Q: The target is cytochrome b pre-mRNA-processing protein 3 from Hyphomicrobiales.

Target sequence: MIFSLFKRKKANAAVVGRQYQALTDAARDPGFYTAMNVPDTVLGRFEMVCIHMVLYFRRTRAAGEAVEQLSQDIVDAFFEDIDHSIRELGIGDTGVPKRMKTLARMFYGRGKSYGDALDASNRAGLAEALLRNIRPDSAAAGAQDAASMLPLADYMIRADTALGKVTDATLAAGLVVFPAASNAEA

Starting binder: SEEERERASDAFGFIIRLFQSFVRRLEDSDDKEFYERLLEQLEAMKSAKDVEEAEAAFDRMLDIIDEH

A model of the two together, with the target as the first chain:
């Protein structure tokens, strides 16, 4: 790659930090764990970060160069920050390439299944995907059905709709916020 | 198709950025073949015209990592 002469400009560090903090803070909302059937475990908390990343990156596509740079800087921060959590998922003693592979496969599967359901307005399909990803043992045993994930599916639909109304300028400024997990009317 | 290109971009937006972060850290490494093979597939994924092409590049990146 000869193009290193034109290195990408990084977004303002305060802008990156603000937006990344808003993503991680949204994932920590107690409502997911108390009312939406997400286990309050390392894995459940990681799944909520995944969900918010999927929602965020659905909005940022084709939103201009400033947003592309911010998005890249957020992923860079996420990549550096997540190493501790990856070790707790049982993959922390492998080399960086294998951890990268595991992470990429997780995000691909979730991004595709959640994205396809959101694009199709398939509330039930979204709930099914959430159950398989977040409660895989309960899904396999038949101990829960997809209806148990409908509150979270409804949150995701609300958040995706809200993100669709965010302007490119708000994105570029790192000012995206997510709806509360509460049952507040959308 | 335009719809397929939109879906490819949608499905791979985060993945492309994740791989961009990883591959750029390899630029100065001693393992130039690994870097160049991954970079080639990353560029193929970014320029993919549909979901199938993007998925093929993604799978080749994973294979390169597995072989390493």
């Amino acid at each position: 790659m000869i193009f290193s002469l034109f290195k990408r400009k990084k977004a303002n560090a305060a802008v990156v930090g603000r937006q990344y903090q808003a993503l991680t803070d949204a994932a920590r909302d107690p409502g997911f764990y108390t009312a939406m059937n997400v286990p309050d475990t390392v894995l459940g908390r990681f799944e909520m970060v995944c969900i918010h990343m999927v929602l965020y990156f659905r909005r940022t596509r084709a939103a201009g160069e400033a947003v592309e740079q911010l998005s890249q800087d957020i992923v860079d921060a996420f990549f550096e920050d997540i190493d501790h959590s990856i070790r707790e998922l049982g993959i922390g003693d492998t080399g960086v390439p294998k951890r990268m592979k595991t992470l990429a496969r997780m995000f691909y599967g979730r991004g595709k299944s959640y994205g396809d359901a959101l694009d199709a307005s398939n509330r039930a399909g979204l709930a099914e995907a959430l159950l398989r990803n977040i409660r895989p043992d309960s899904a396999a045993a038949g101990a829960q059905d997809a209806a148990s994930m409908l509150p979270l599916a409804d949150y995701m639909i609300r958040a995706d709709t809200a993100l669709g109304k965010v302007t490119d300028a708000t994105l570029a400024a790192g000012l995206v916020v997510f709806p509360a997990a509460s049952n507040a009317e959308a | 198709s335009e719809e397929e290109r939109e879906r490819a971009s949608d499905a791979f937006g985060f993945i492309i950025r994740l791989f961009q972060s990883f591959v750029r850290r390899l630029e100065d490494s001693d393992d130039k073949e690994f870097y160049e093979r991954l970079l080639e597939q990353l560029e193929a994924m970014k320029s993919a015209k549909d979901v199938e092409e993007a998925e093929a590049a993604f799978d080749r990146m994973l294979d390169i990592i597995d072989e390493h």

A: Every structure and outcome here comes from computation, not from measurement.

Q: In the binder's third helix, F58 rests against target A104 and Y108. What does F58N do?

A: It is predicted to destabilize the complex greatly. N58 finds no lasting contact, the binder shifts, and its E55 loses a hydrogen bond to target Y108. A small polar amide probably cannot replace the ring on this hydrophobic patch.

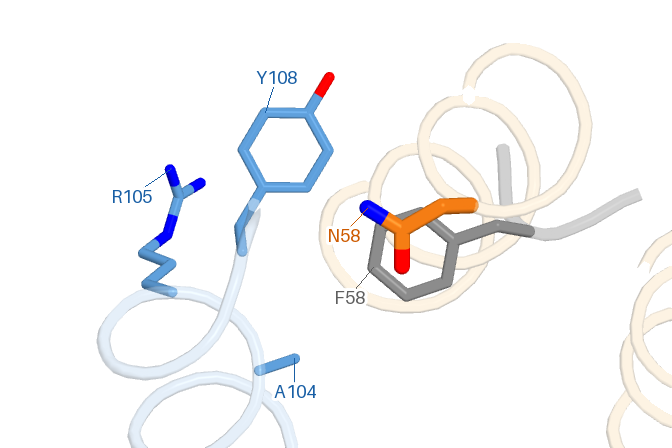
F58N near target A104, R105 and Y108, with the old side chain gray, the new one orange and target residues blue. Throughout, dashed lines are the polar contacts of just the one model drawn; some don't hold up in repeat predictions, and the text doesn't count them.

Q: F14, in the binder's first helix, sits among target M53, F57, V75, F78 and F107. How does F14W fare?

A: This variant underperforms in silico. W14 keeps target F57 and F107 and reaches G111, but gives up M53, V75 and F78. The larger indole may be too bulky to settle where phenylalanine does.

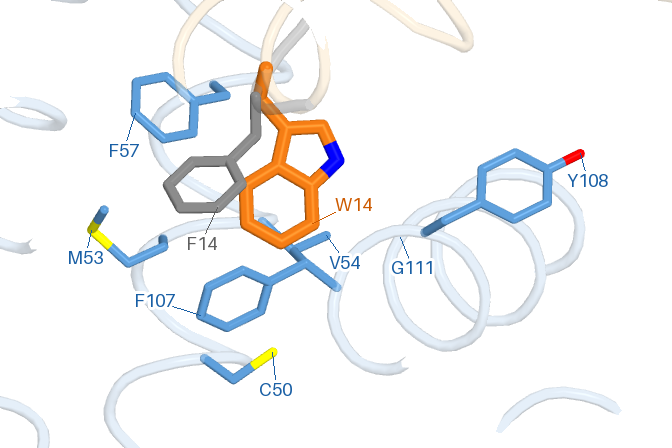
F14W with target M53, F57, F107 and G111.

Q: And F14S, at that same hydrophobic pocket?

A: It is expected to reduce affinity sharply. The binder can no longer be placed reliably, so there are no new contacts to interpret. Serine presumably leaves the pocket unfilled.

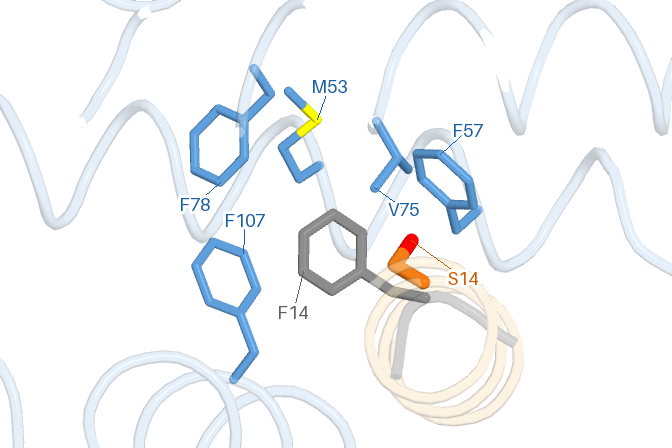
F14S overlaid on the earlier pose, with target M53, F57, V75, F78 and F107.

Q: I65, in the binder's third helix, touches target P97. What about I65L?

A: The mutation is expected to enhance affinity, and this variant becomes the running best. L65 spans target P97, M100 and K101, while binder H68 gains contact with P97 and binder F22 loses it. Leucine branches farther from the backbone, which may extend its reach.

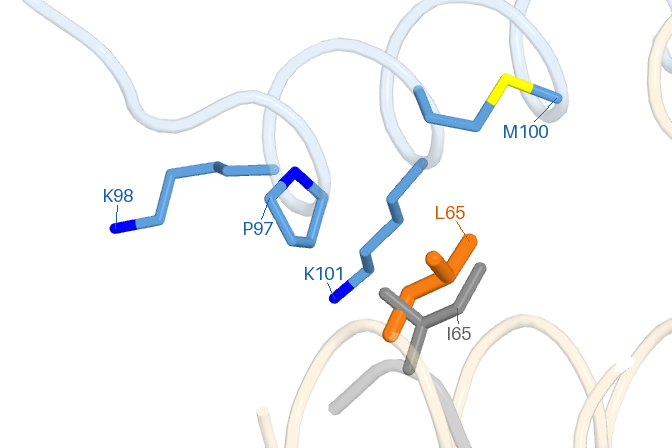
I65L with target P97, M100 and K101.

Q: The binder's first-helix R17 lies along target F57, S71, Q72 and V75, with a backbone hydrogen bond to Q72. What happens with R17N?

A: It underperforms the running best in silico. N17 retains the hydrogen bond and touches target Q72 and V75, but no longer F57 or S71. Binder D10 also loses its salt bridge to target R61. Arginine's length seems useful for covering this surface.

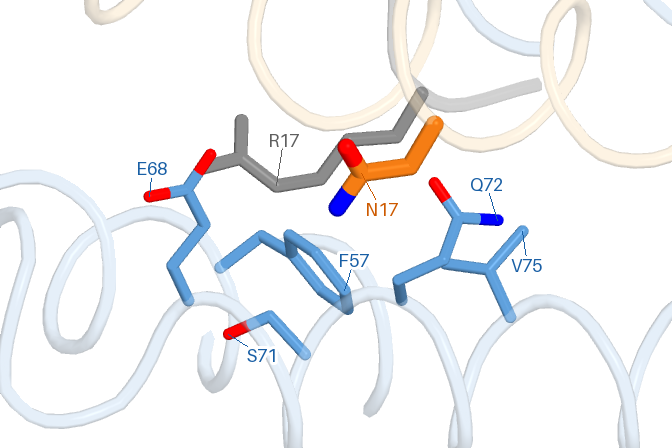
R17N with target F57, S71, Q72 and V75.

Q: F34, in the binder's second helix, leans on target P97. How does F34H compare?

A: It is predicted to destabilize the complex. H34 has no steady partner, binder L65 loses target M100, and binder H68 loses target P97. Proline often packs well against aromatic faces, and the smaller, more polar histidine probably covers it less well.

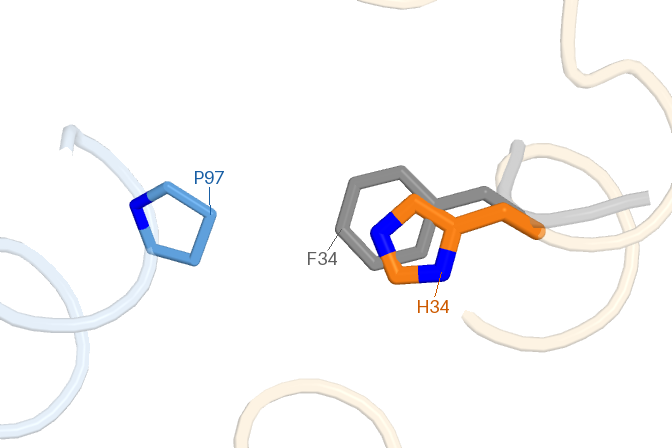
F34H with target P97.

Q: The binder's first-helix F12 meets target Y108. What comes of F12Y?

A: It is expected to reduce affinity. Y12 holds no consistent contact, and binder E55 also stops packing against target Y108. The added hydroxyl may be hard to accommodate in the original arrangement.

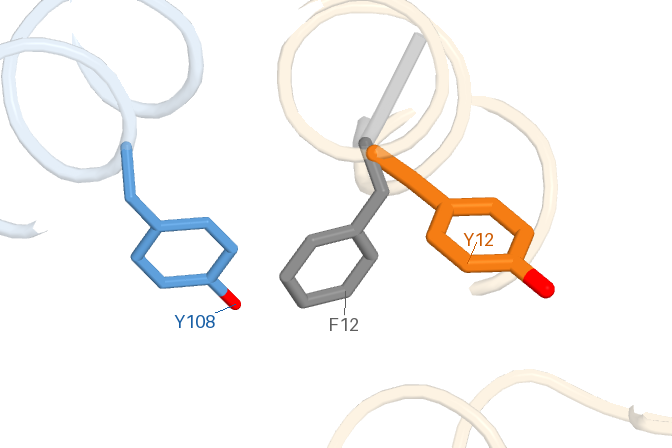
F12Y with target Y108.

Q: The binder's first-helix F22 now touches target F79, V96 and M100, while its third-helix E55 packs against and hydrogen-bonds to target Y108. What about F22Y with E55Q?

A: The pair underperforms in silico. The binder adopts a different pose, with Y22 hydrogen-bonding to target R105 and touching M106, and Q55 touching target I91 and hydrogen-bonding to D93. A hydroxyl might disturb the hydrophobic patch, but this variant alone cannot separate the mutations. Neither is kept.

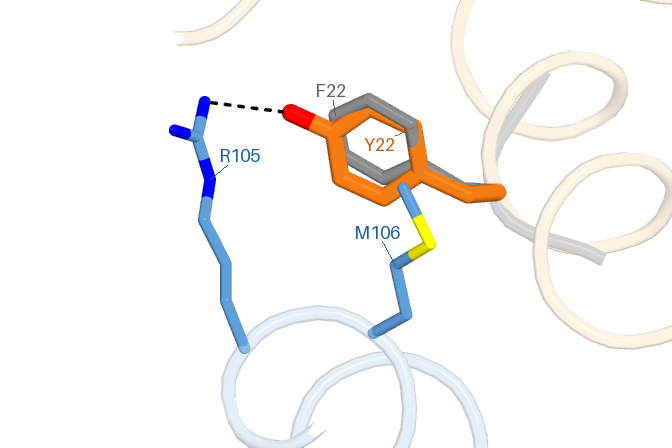
F22Y with target R105 and M106, the old binder overlaid on the new pose.

Q: L18, in the binder's first helix, contacts target V75, F79, M100 and L103. What does L18F do?

A: Predicted affinity is essentially unchanged, so leucine stays. F18 keeps those partners and adds target I82 and F107. There appears to be room for a ring, but the extra contacts bring no evident benefit.

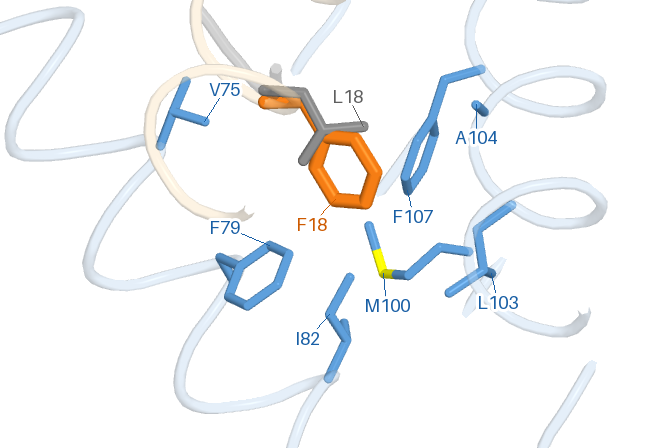
L18F with target V75, F79, I82, M100, L103 and F107.

Q: Back at binder F22, against target F79, V96 and M100, how does F22I fare?

A: It is predicted to destabilize the complex severely. I22 keeps target F79 and M100 but misses V96, and binder L18 loses target V75, M100 and L103. The shorter, beta-branched side chain seems to unsettle neighboring packing despite being hydrophobic.

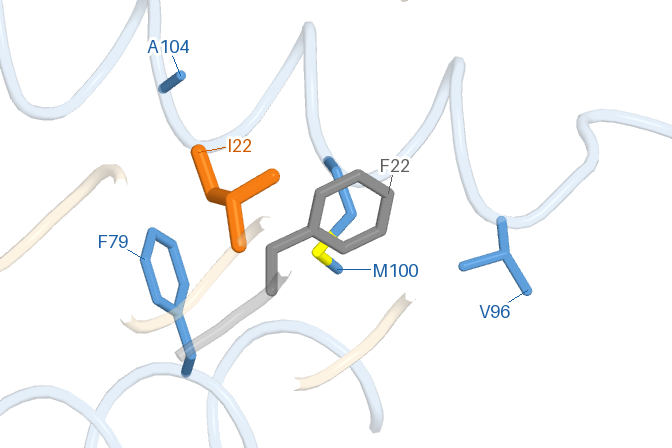
F22I with target F79, V96 and M100.

Q: The binder's first-helix Q20 hydrogen-bonds to target Q72. What follows from Q20H?

A: This mutation is expected to reduce affinity. H20 rests against target F6 and Q72, but the hydrogen bond is gone. Glutamine's flexible amide probably meets that partner more easily than a rigid ring can.

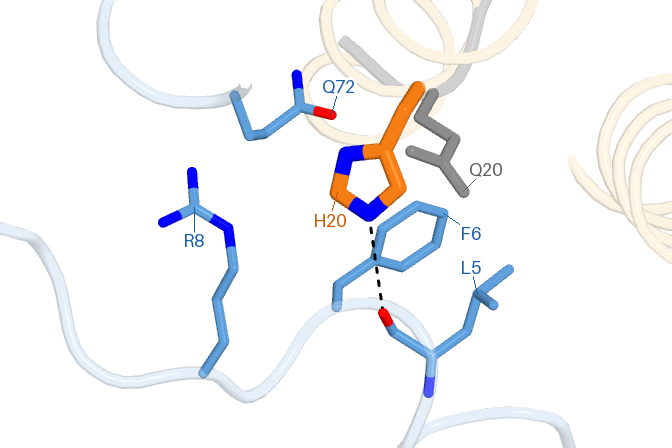
Q20H with target F6 and Q72.

Q: The binder's first-helix I15 touches target A104, F107 and Y108, and its terminal H68 touches target P97. What about I15R with H68A?

A: Together they underperform by a wide margin in silico, and no dependable binding arrangement emerges. Placing a charge on a hydrophobic patch is a plausible cause, though removing the histidine could also contribute.

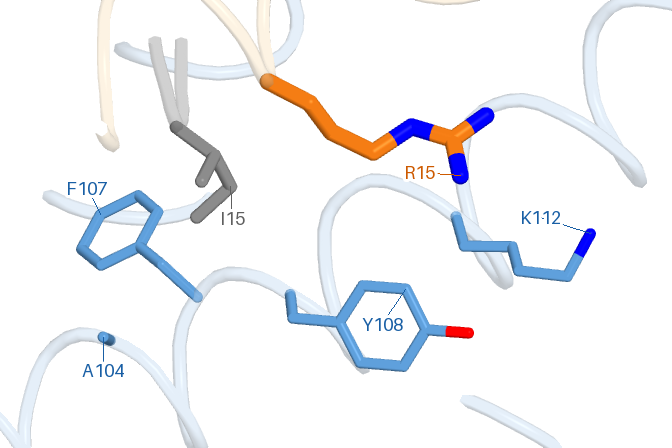
I15R with target A104, F107, Y108 and K112.

Q: And F22D, replacing the binder ring that meets target F79, V96 and M100?

A: It is expected to reduce affinity greatly, and the binder's placement becomes uncertain. Burying a carboxylate among nonpolar residues is likely costly. Given the isoleucine result, this site seems to need phenylalanine's shape as well as its hydrophobicity.

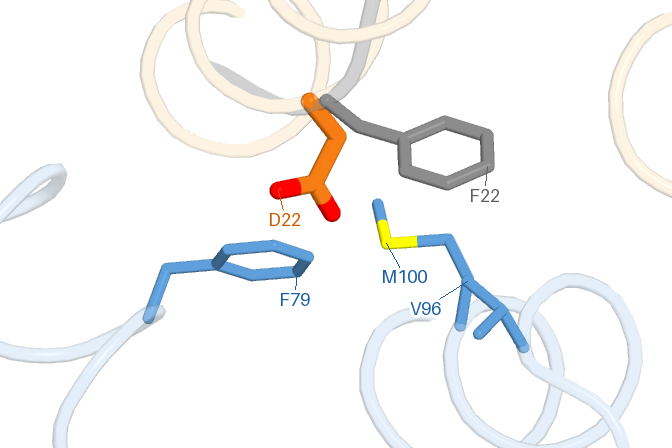
F22D overlaid on the earlier pose, with target F79, V96 and M100.

Q: What does E55Q do alone, where the binder's glutamate packs against and hydrogen-bonds to target Y108?

A: It is predicted to stabilize the complex and joins I65L in the running best. Q55 keeps the hydrogen bond but not the packing. Binder F14 loses target F78, and the salt bridges from binder D10 and R25 to target R61 and E80 disappear, so the contacts do not explain the gain. The result does implicate F22Y in the earlier pair's setback.

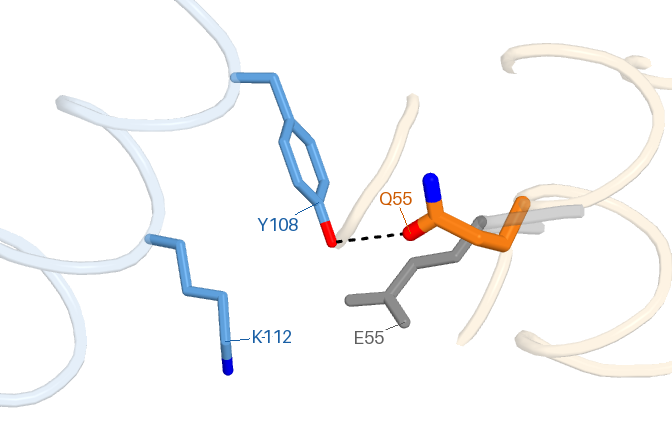
E55Q with target Y108 and K112.

Q: Binder I15 touches target A104, F107 and Y108, while E67, in the binder's third helix, has no regular partner. How does I15L with E67A compare?

A: This variant outperforms in silico, and both mutations carry forward. L15 contacts target A104 and Y108 but not F107, A67 remains unengaged, and binder Q55 now packs against target Y108. Leucine may fit better, or alanine may help through helix stability or reduced charge; neither can be credited alone.

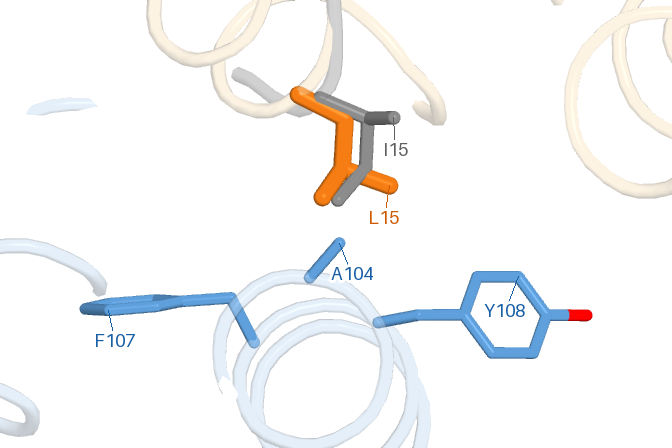
I15L with target A104, F107 and Y108.

Q: D66, in the binder's third helix, lies against target K101 and forms a salt bridge with it. What about D66E?

A: It performs about equally in silico, so aspartate stays. E66 makes the same contacts, suggesting that the flexible lysine accommodates either length of acid.

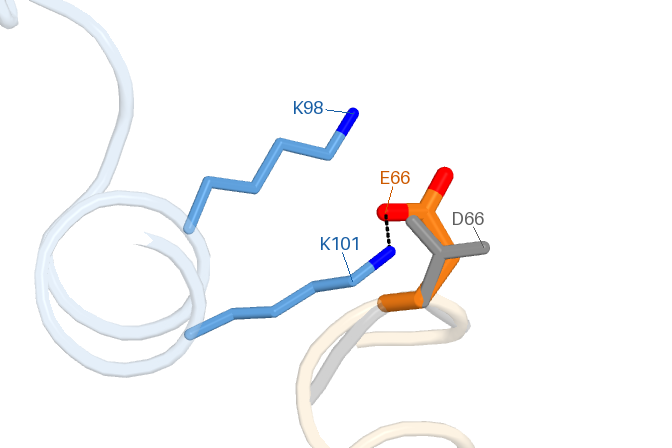
D66E with target K98 and K101.

Q: Which design is best overall?

A: The one carrying I15L, E55Q, I65L and E67A, which far outperforms the start in silico and has a confidently predicted interface.

Final binder: SEEERERASDAFGFLIRLFQSFVRRLEDSDDKEFYERLLEQLEAMKSAKDVEEAQAAFDRMLDILDAH

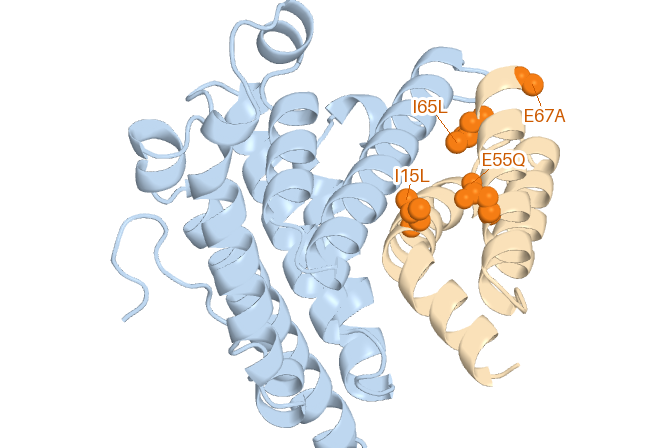
The final complex, with the target pale blue, the binder pale orange and the side chains of I15L, E55Q, I65L and E67A as orange spheres.

Q: What does this target want from a binder?

A: The predictions favor a closely fitted hydrophobic face on the first helix. Binder F14 sits against target M53, F57, V75 and F107, and binder F22 against target F79, V96 and M100. Between them, position 18 accepts leucine or phenylalanine. Around target Y108, they favor binder F12, F58 and a neutral Q55, with L15 supported only alongside E67A. Around target P97, they favor binder F34 and L65.

Among the binder's polar residues, they favor a long arginine at 17, a glutamine at 20 to hydrogen-bond with target Q72, and either acid at 66 for target K101. They argue against small polar replacements for the interface rings, and probably against a charge at 15. Even the conservative-looking F12Y, F14W, F22I and F34H are disfavored, so shape appears to matter as much as chemical class.